The starting design is an 88-residue minibinder that lays its three strands and nearby loops against a DUF1540 domain-containing protein from Clostridium. All structures and outcomes here are computed, and none has been checked by experiment.

Target: MAKLNCSVKNCTNNYDSYCCINEIKVVGAQASASEATCCENFQESEDAFTNNIQTPNINLSINCEATNCNHNSNCTCEADYVDINGAWAYECGETKCSSFSCK

Starting design: SHYSEEDYEMFKRKAEMGKELLRRLMRELGRVEGENYRYYVNFLPSRGEFLVELAVKRPLSEREIREIRRRIRELVREPVDVEVKVRN

Here is the predicted structure of the unmutated complex.
């Protein structure tokens, strides 16, 4: 479990830098830098008029394809803190894991 | 590697500082040369530094990027990285 800080404010799952789903997947199996990763679960927010009640998670499970990352163990992230960034993202590829640390 | 109460309190202080830094950036750089730059400021606990995500309306030259990075570093005065993205 990791504490997630997420700047992807256009994601429907984002609430005050928390994530409202309890499991995410970071993709980028060949990544050698943060820019080659992204959050697979990004979903562009439609608008604020939905009645969907979301529960933000302080801790969540992070699955990760980026096996070149020092924090990756069996495609699971073992970092205590994970930063996902992309304040201006409109699609998955514009998000990234800023906690990536190349081996 | 363990998250502690001391780390949490430090994170909260840095998050509040980030809000102040955002206000400073908007005040000092927000409409430079007729451009409206959009800023988002975060503290990244995993890296121990701030990240400024800057959206610009046109591609910037290498010189322009170096200059805006320099100005942002001068105004933030903390460990900081700057990322620039074109967003029309």
């Amino acid at each position: 479990m990791a504490k997630l800080n997420c700047s992807v404010k256009n994601c429907t799952n984002n609430y005050d830098s928390y994530c409202c789903i309890n499991e995410i997947k970071v993709v980028g199996a060949q990544a050698s830098a943060s820019e080659a990763t992204c959050c697979e679960n990004f979903q562009e927010s439609e608008d604020a008029f939905t009645n969907n009640i979301q529960t933000p998670n302080i801790n969540l499970s992070i699955n990760c394809e980026a096996t070149n990352c020092n924090h990756n163990s069996n495609c699971t992230c073992e970092a205590d803190y994970v930063d996902i960034n992309g304040a201006w993202a409109y699609e998955c590829g514009e998000t990234k894991c800023s906690s990536f640390s190349c081996k | 590697s363990h998250y502690s109460e001391e780390d949490y309190e430090m994170f909260k202080r840095k998050a509040e500082m980030g809000k102040e830094l955002l206000r400073r950036l908007m005040r000092e750089l927000g409409r430079v040369e007729g451009e409206n730059y959009r800023y988002y400021v975060n503290f990244l606990p995993s890296r121990g530094e701030f990240l400024v995500e800057l959206a610009v309306k046109r591609p910037l030259s290498e010189r322009e990027i170096r200059e805006i990075r320099r100005r942002i570093r001068e105004l933030v005065r903390e460990p900081v990285d700057v990322e620039v993205k074109v967003r029309n």

Target residues are always marked as such; all others belong to the binder. Residues 44 to 47 lie against target Y81, D83, S98 and S99. E53 hydrogen-bonds to target loops, while R38, A55 and K85 gather around target W88. Each variant is made from the baseline, the best design so far, and compared with it.

What happens when L44Q puts an amide in place of the first-strand leucine resting on target D83?

Prediction: The variant is a far poorer predicted binder. Q44 still meets target D83 and adds a hydrogen bond to target N85, but Y3 loses its packing against target Y81. The new bond may not repay the cost of stripping water from an amide.

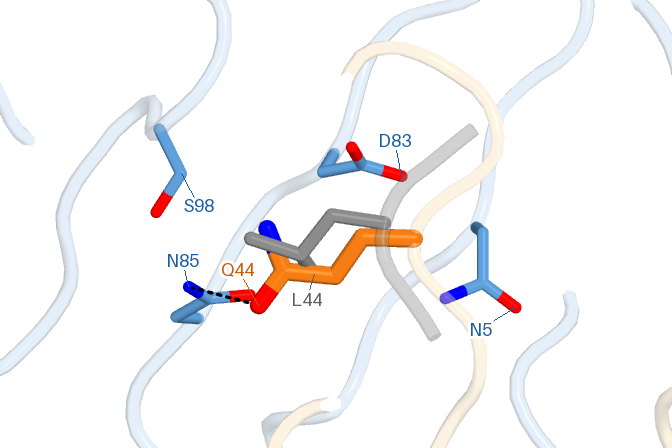
L44Q beside target D83 and N85, with the old side chain gray, the new one orange and target residues blue. Dashes in these pictures mark polar contacts in a single prediction; the discussion ignores those that don't recur across predictions.

K85, on the third strand, leans on target W88, Y39 grazes it, and loop residue R77 has no lasting target contact. How do Y39H, R77G and K85I fare together?

Prediction: They give a better predicted binder, which becomes the baseline. These positions keep their contact pattern, while Y3, Y40 and R47 gain hydrogen bonds. Isoleucine plausibly suits the indole ring, though its contribution is not isolated.

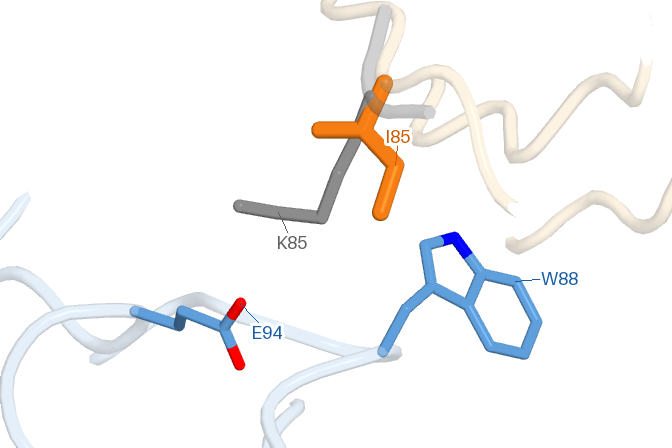
K85I beside target W88 and E94.

Y40 covers target S7, K9, A87 and W88, and second-strand E53 hydrogen-bonds to target S7 and the backbone of target G86 and A87. What follows from Y40I and E53Y, with S1I and Y8F near target Y81?

Prediction: A far poorer predicted binder results, with no reliable placement on the target. Tyrosine probably cannot reproduce the carboxylate's hydrogen bonds, but all four substitutions remain suspects.

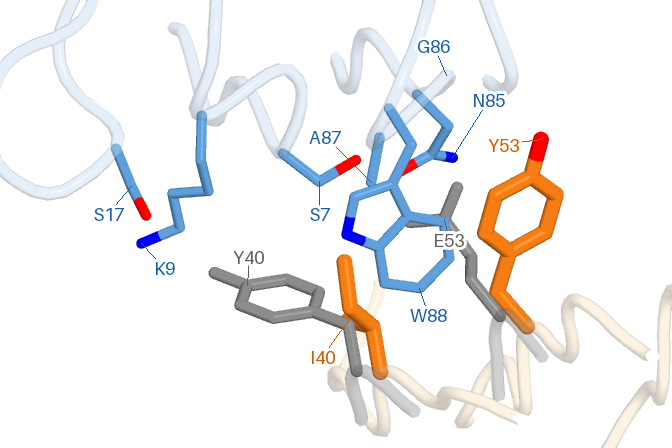
E53Y and Y40I near target S7, K9 and W88.

L44 rests on target D83 and loop residue P45 on target Y81, which Y8 brushes. What do Y8F, L44M and P45D do?

Prediction: They make a much poorer predicted binder whose position is uncertain. Among other possibilities, target D83 may repel D45, and losing proline could loosen the loop.

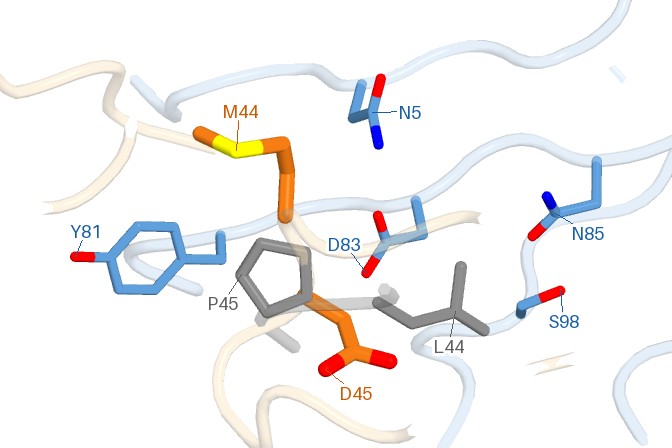
L44M and P45D overlaid on the baseline pose, near target Y81 and D83.

The S1 backbone hydrogen-bonds to target Y81, while first-strand N42 and F43 only skim target N5. How does the design respond to S1G, N42D and F43H?

Prediction: It becomes a far poorer predicted binder, without a clear docking arrangement. Such light contacts do not readily explain the loss.

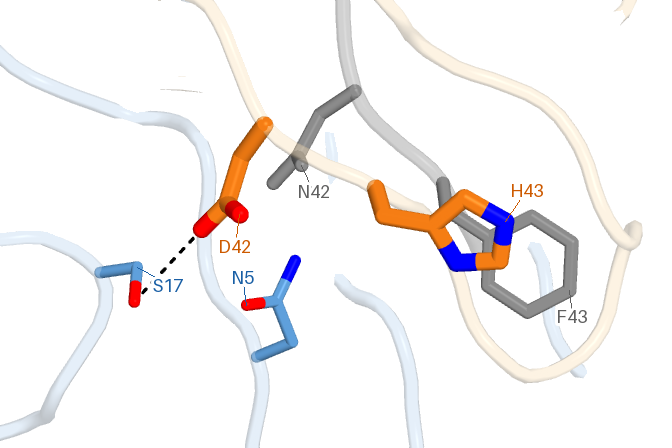
N42D and F43H near target N5 and S17.

E53Q neutralizes the glutamate bonded to target S7, G86 and A87. What happens when it joins N42D, near target N5, and M10Y and R73E, at helix positions outside the interface?

Prediction: No dependable complex emerges, and the variant is a much poorer predicted binder. An amide accepts hydrogen bonds more weakly than a carboxylate, which may matter, although N42D also appears in the previous loss.

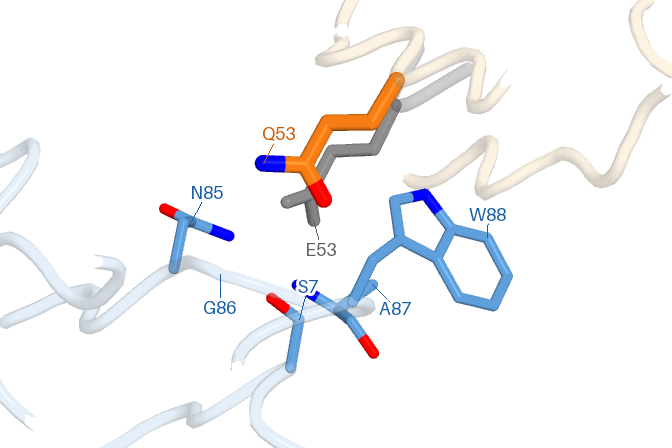
E53Q overlaid on the baseline pose, near target S7, G86 and A87.

Loop residue S46 hydrogen-bonds to target D83 and S99. What comes of S46H, with Y8S and F43Y at the fringe of the interface?

Prediction: This is a far poorer predicted binder that cannot be placed with confidence. A histidine ring is probably too bulky for the space the small hydroxyl fills, though it is not tested alone.

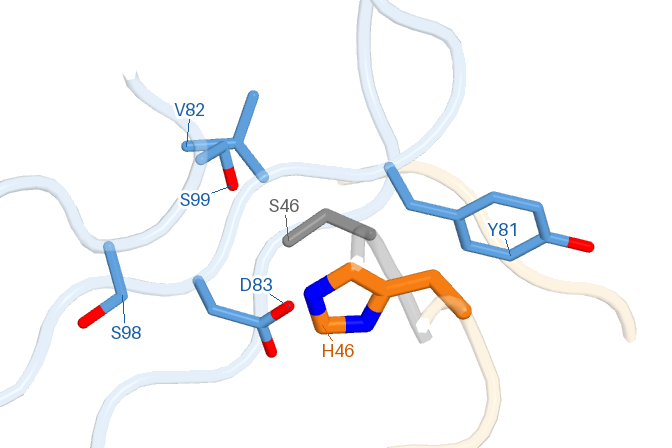
S46H overlaid on the baseline pose, near target Y81, D83 and S99.

Next in that loop, R47 lies against target S98 and hydrogen-bonds to its backbone. What does R47L do alone?

Prediction: It yields a much poorer predicted binder. L47 scarcely reaches target S98, and Y3 and Y40 lose hydrogen bonds too. Arginine's long, polar side chain seems to help seat the loop.

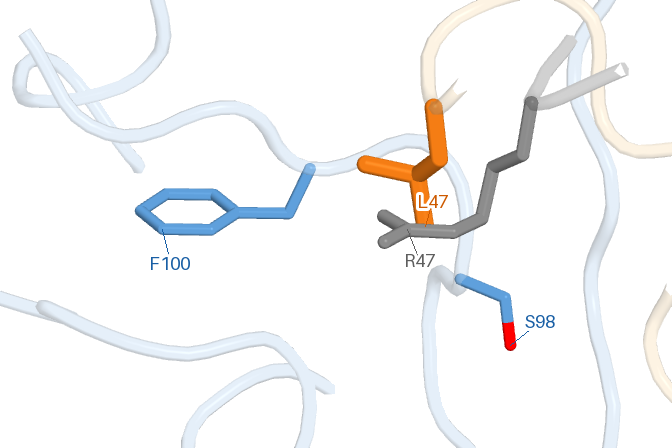
R47L beside target S98 and F100.

R38 and I85 press against target W88, while P45 sits on target Y81 and H2 grazes it. What is the effect of H2M, R38W, P45H and I85V?

Prediction: The result is a far poorer predicted binder with no settled position. Both aromatic patches may be disturbed, so no single substitution takes the blame.

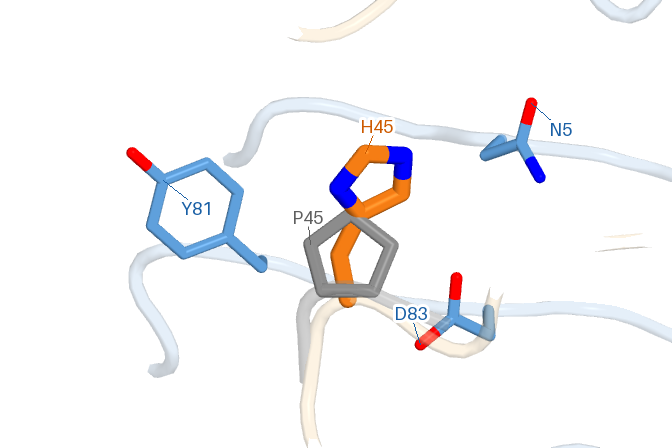
P45H near target Y81 and D83.

Y40D replaces the first-strand ring that spans target S7, K9, A87 and W88 and hydrogen-bonds to target S17. How does it fare with D7E, E20V and F50Y, at positions without lasting target contact?

Prediction: The variant is a better predicted binder, and all four substitutions carry forward. D40 exchanges the ring's contacts for a salt bridge to target K9. That charge pairing may help, although the other three could act indirectly.

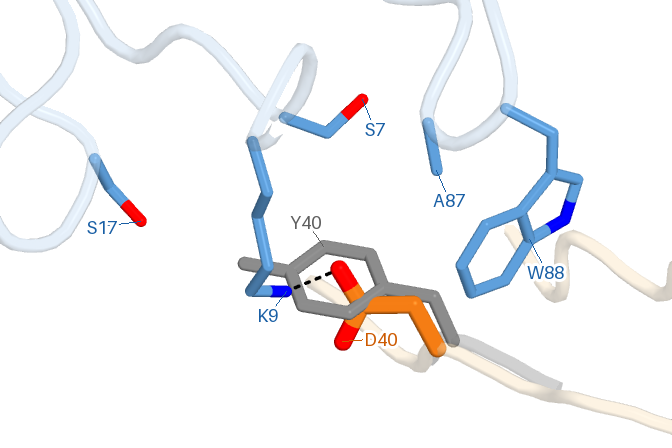
Y40D near target S7, K9 and S17.

On the first helix, Y8 leans on target K3 and hydrogen-bonds to target N5. What does Y8L do alone?

Prediction: It produces a better predicted binder and a new baseline. L8 only brushes target Y81, but E5 now forms a salt bridge with target K3. Removing the ring may make room for that pair.

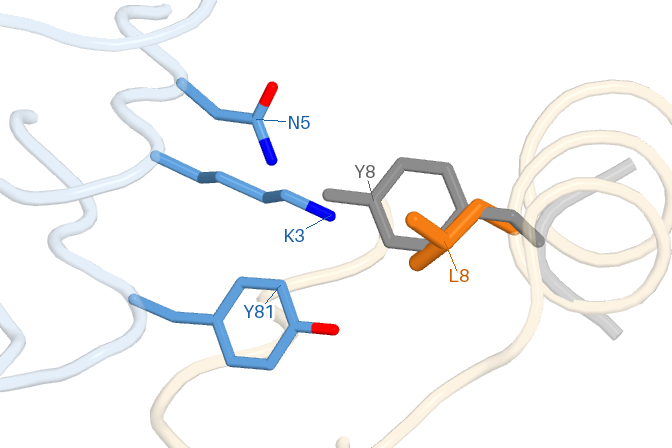
Y8L near target K3, N5 and Y81.

D40 pairs with target K9, R47 lies against target S98, and L8 and H39 skim target Y81 and W88, respectively. What follows from L8F, H39F, D40S and R47K?

Prediction: Together they make a far poorer predicted binder. S40 meets target W88, K47 makes only glancing contacts, and the salt bridges to target K3 and K9 vanish, as does the E53 bond to target S7. These polar losses probably add up.

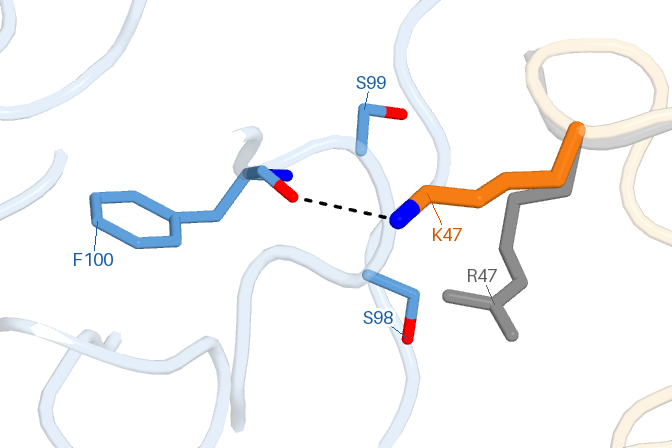
R47K beside target S98, S99 and F100.

L8Y, H39Y and D40Y restore the starting tyrosines at two lightly touching positions and at the partner of target K9. How does this compare?

Prediction: It is a much poorer predicted binder. Y40 again covers target S7, K9, A87 and W88, but the bridges to target K3 and K9 are gone. Charge pairing appears to outweigh aromatic coverage here.

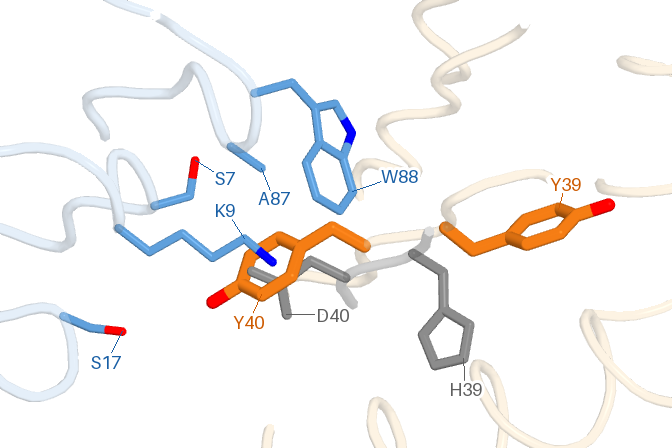
D40Y and H39Y near target K9, A87 and W88.

L44 contacts target D83, while P45 and, more faintly, S1 touch target Y81. What do S1R, L44K and P45N bring?

Prediction: They bring a far poorer predicted binder. N45 adds a backbone hydrogen bond to target D83, but K44 meets that aspartate without a salt bridge, and D40 loses its own to target K9. The strand and loop may have shifted.

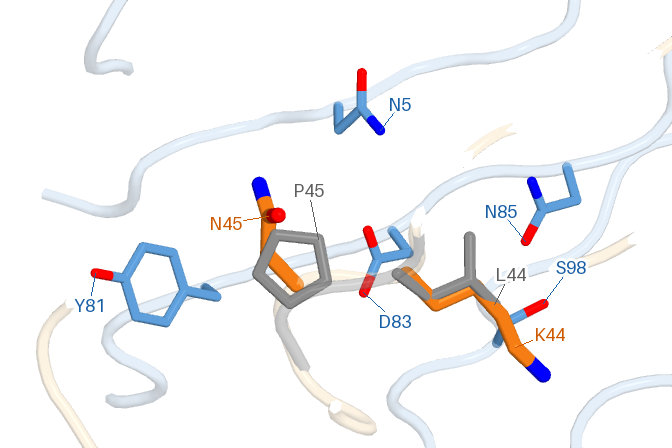
P45N and L44K near target Y81 and D83.

E53 hydrogen-bonds to target S7, G86 and A87, H39 brushes target W88, and K12 and V82 lie outside the interface. What comes of K12E, H39D, E53L and V82L?

Prediction: A much poorer predicted binder emerges. L53 rests on target A87 and W88, but its side chain cannot hydrogen-bond, and the bridges to target K3 and K9 disappear. Nonpolar contact seems an inadequate replacement.

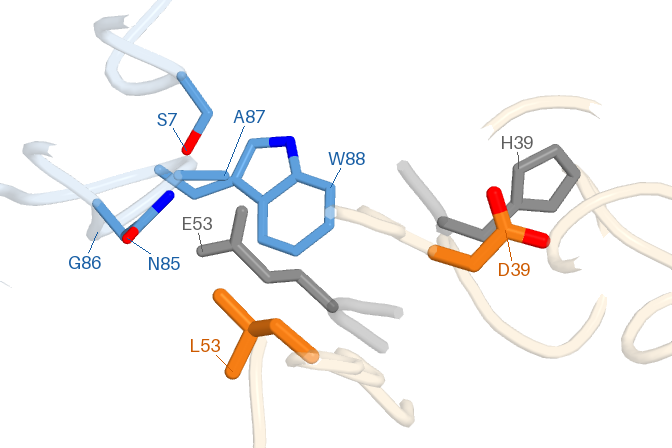
E53L and H39D near target S7, A87 and W88.

E53D shortens that same glutamate, and A55L enlarges the alanine against target W88. What happens when they join N42G and F43V, at lightly touching first-strand positions?

Prediction: The variant is a far poorer predicted binder, its placement unresolved. Aspartate may fall short of the target loops, or leucine may crowd the tryptophan.

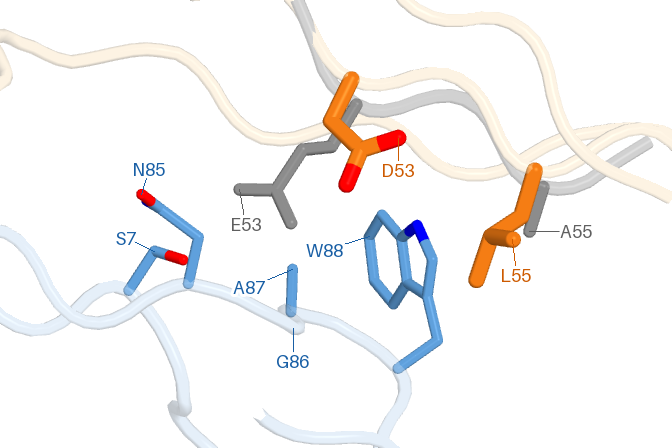
E53D and A55L overlaid on the baseline pose, near target S7, G86 and W88.

Second-strand L51 rests on target N85, D40 pairs with target K9, and L8 and F43 sit at the fringe. How do L8I, D40E, F43N and L51A fare?

Prediction: They leave a much poorer predicted binder, with no trustworthy complex. Alanine could open a gap over target N85, though the other substitutions may contribute.

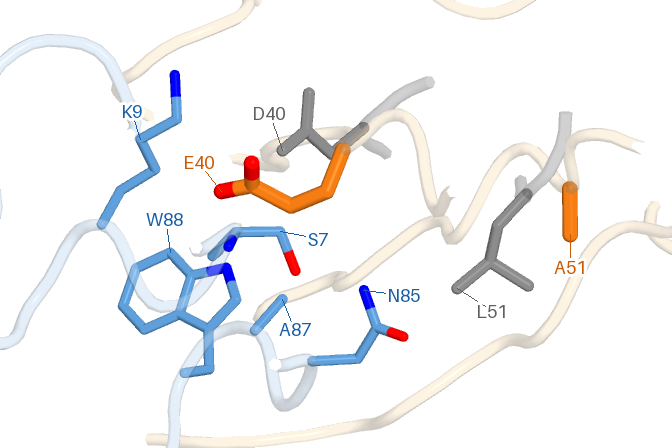
D40E and L51A near target K9 and N85.

The best design overall is the Y8L variant, which also carries D7E, E20V, Y39H, Y40D, F50Y, R77G and K85I. It is a far better predicted binder than the start, with a confidently modelled interface.

Final design: SHYSEEELEMFKRKAEMGKVLLRRLMRELGRVEGENYRHDVNFLPSRGEYLVELAVKRPLSEREIREIRRRIRELVGEPVDVEVIVRN

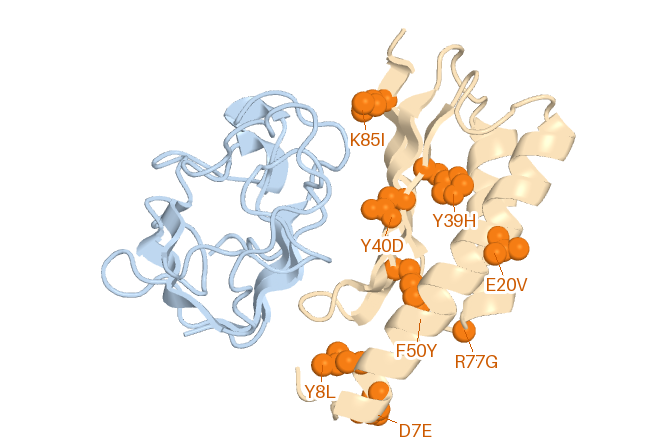
The final complex, with the target pale blue, the binder pale orange and side chains that differ from the start as orange spheres.

The predictions favor carboxylates at E5 and D40 facing target K3 and K9, leucine over tyrosine at position 8, and glutamate at 53 to hydrogen-bond with target S7, G86 and A87. They favor keeping nonpolar L44, rigid P45, small polar S46 and long, basic R47 along target Y81, D83, S98 and S99. The best design also holds Y3 on target Y81 and L51 on target N85, surrounds target W88 with R38, A55 and I85, and pairs E83 and R87 with target K96 and E94, respectively. The clearest things to avoid are glutamine at 44 and leucine at 47. Combined substitutions also argue, less directly, against replacing P45, S46 or E53, or trading salt bridges for broader packing.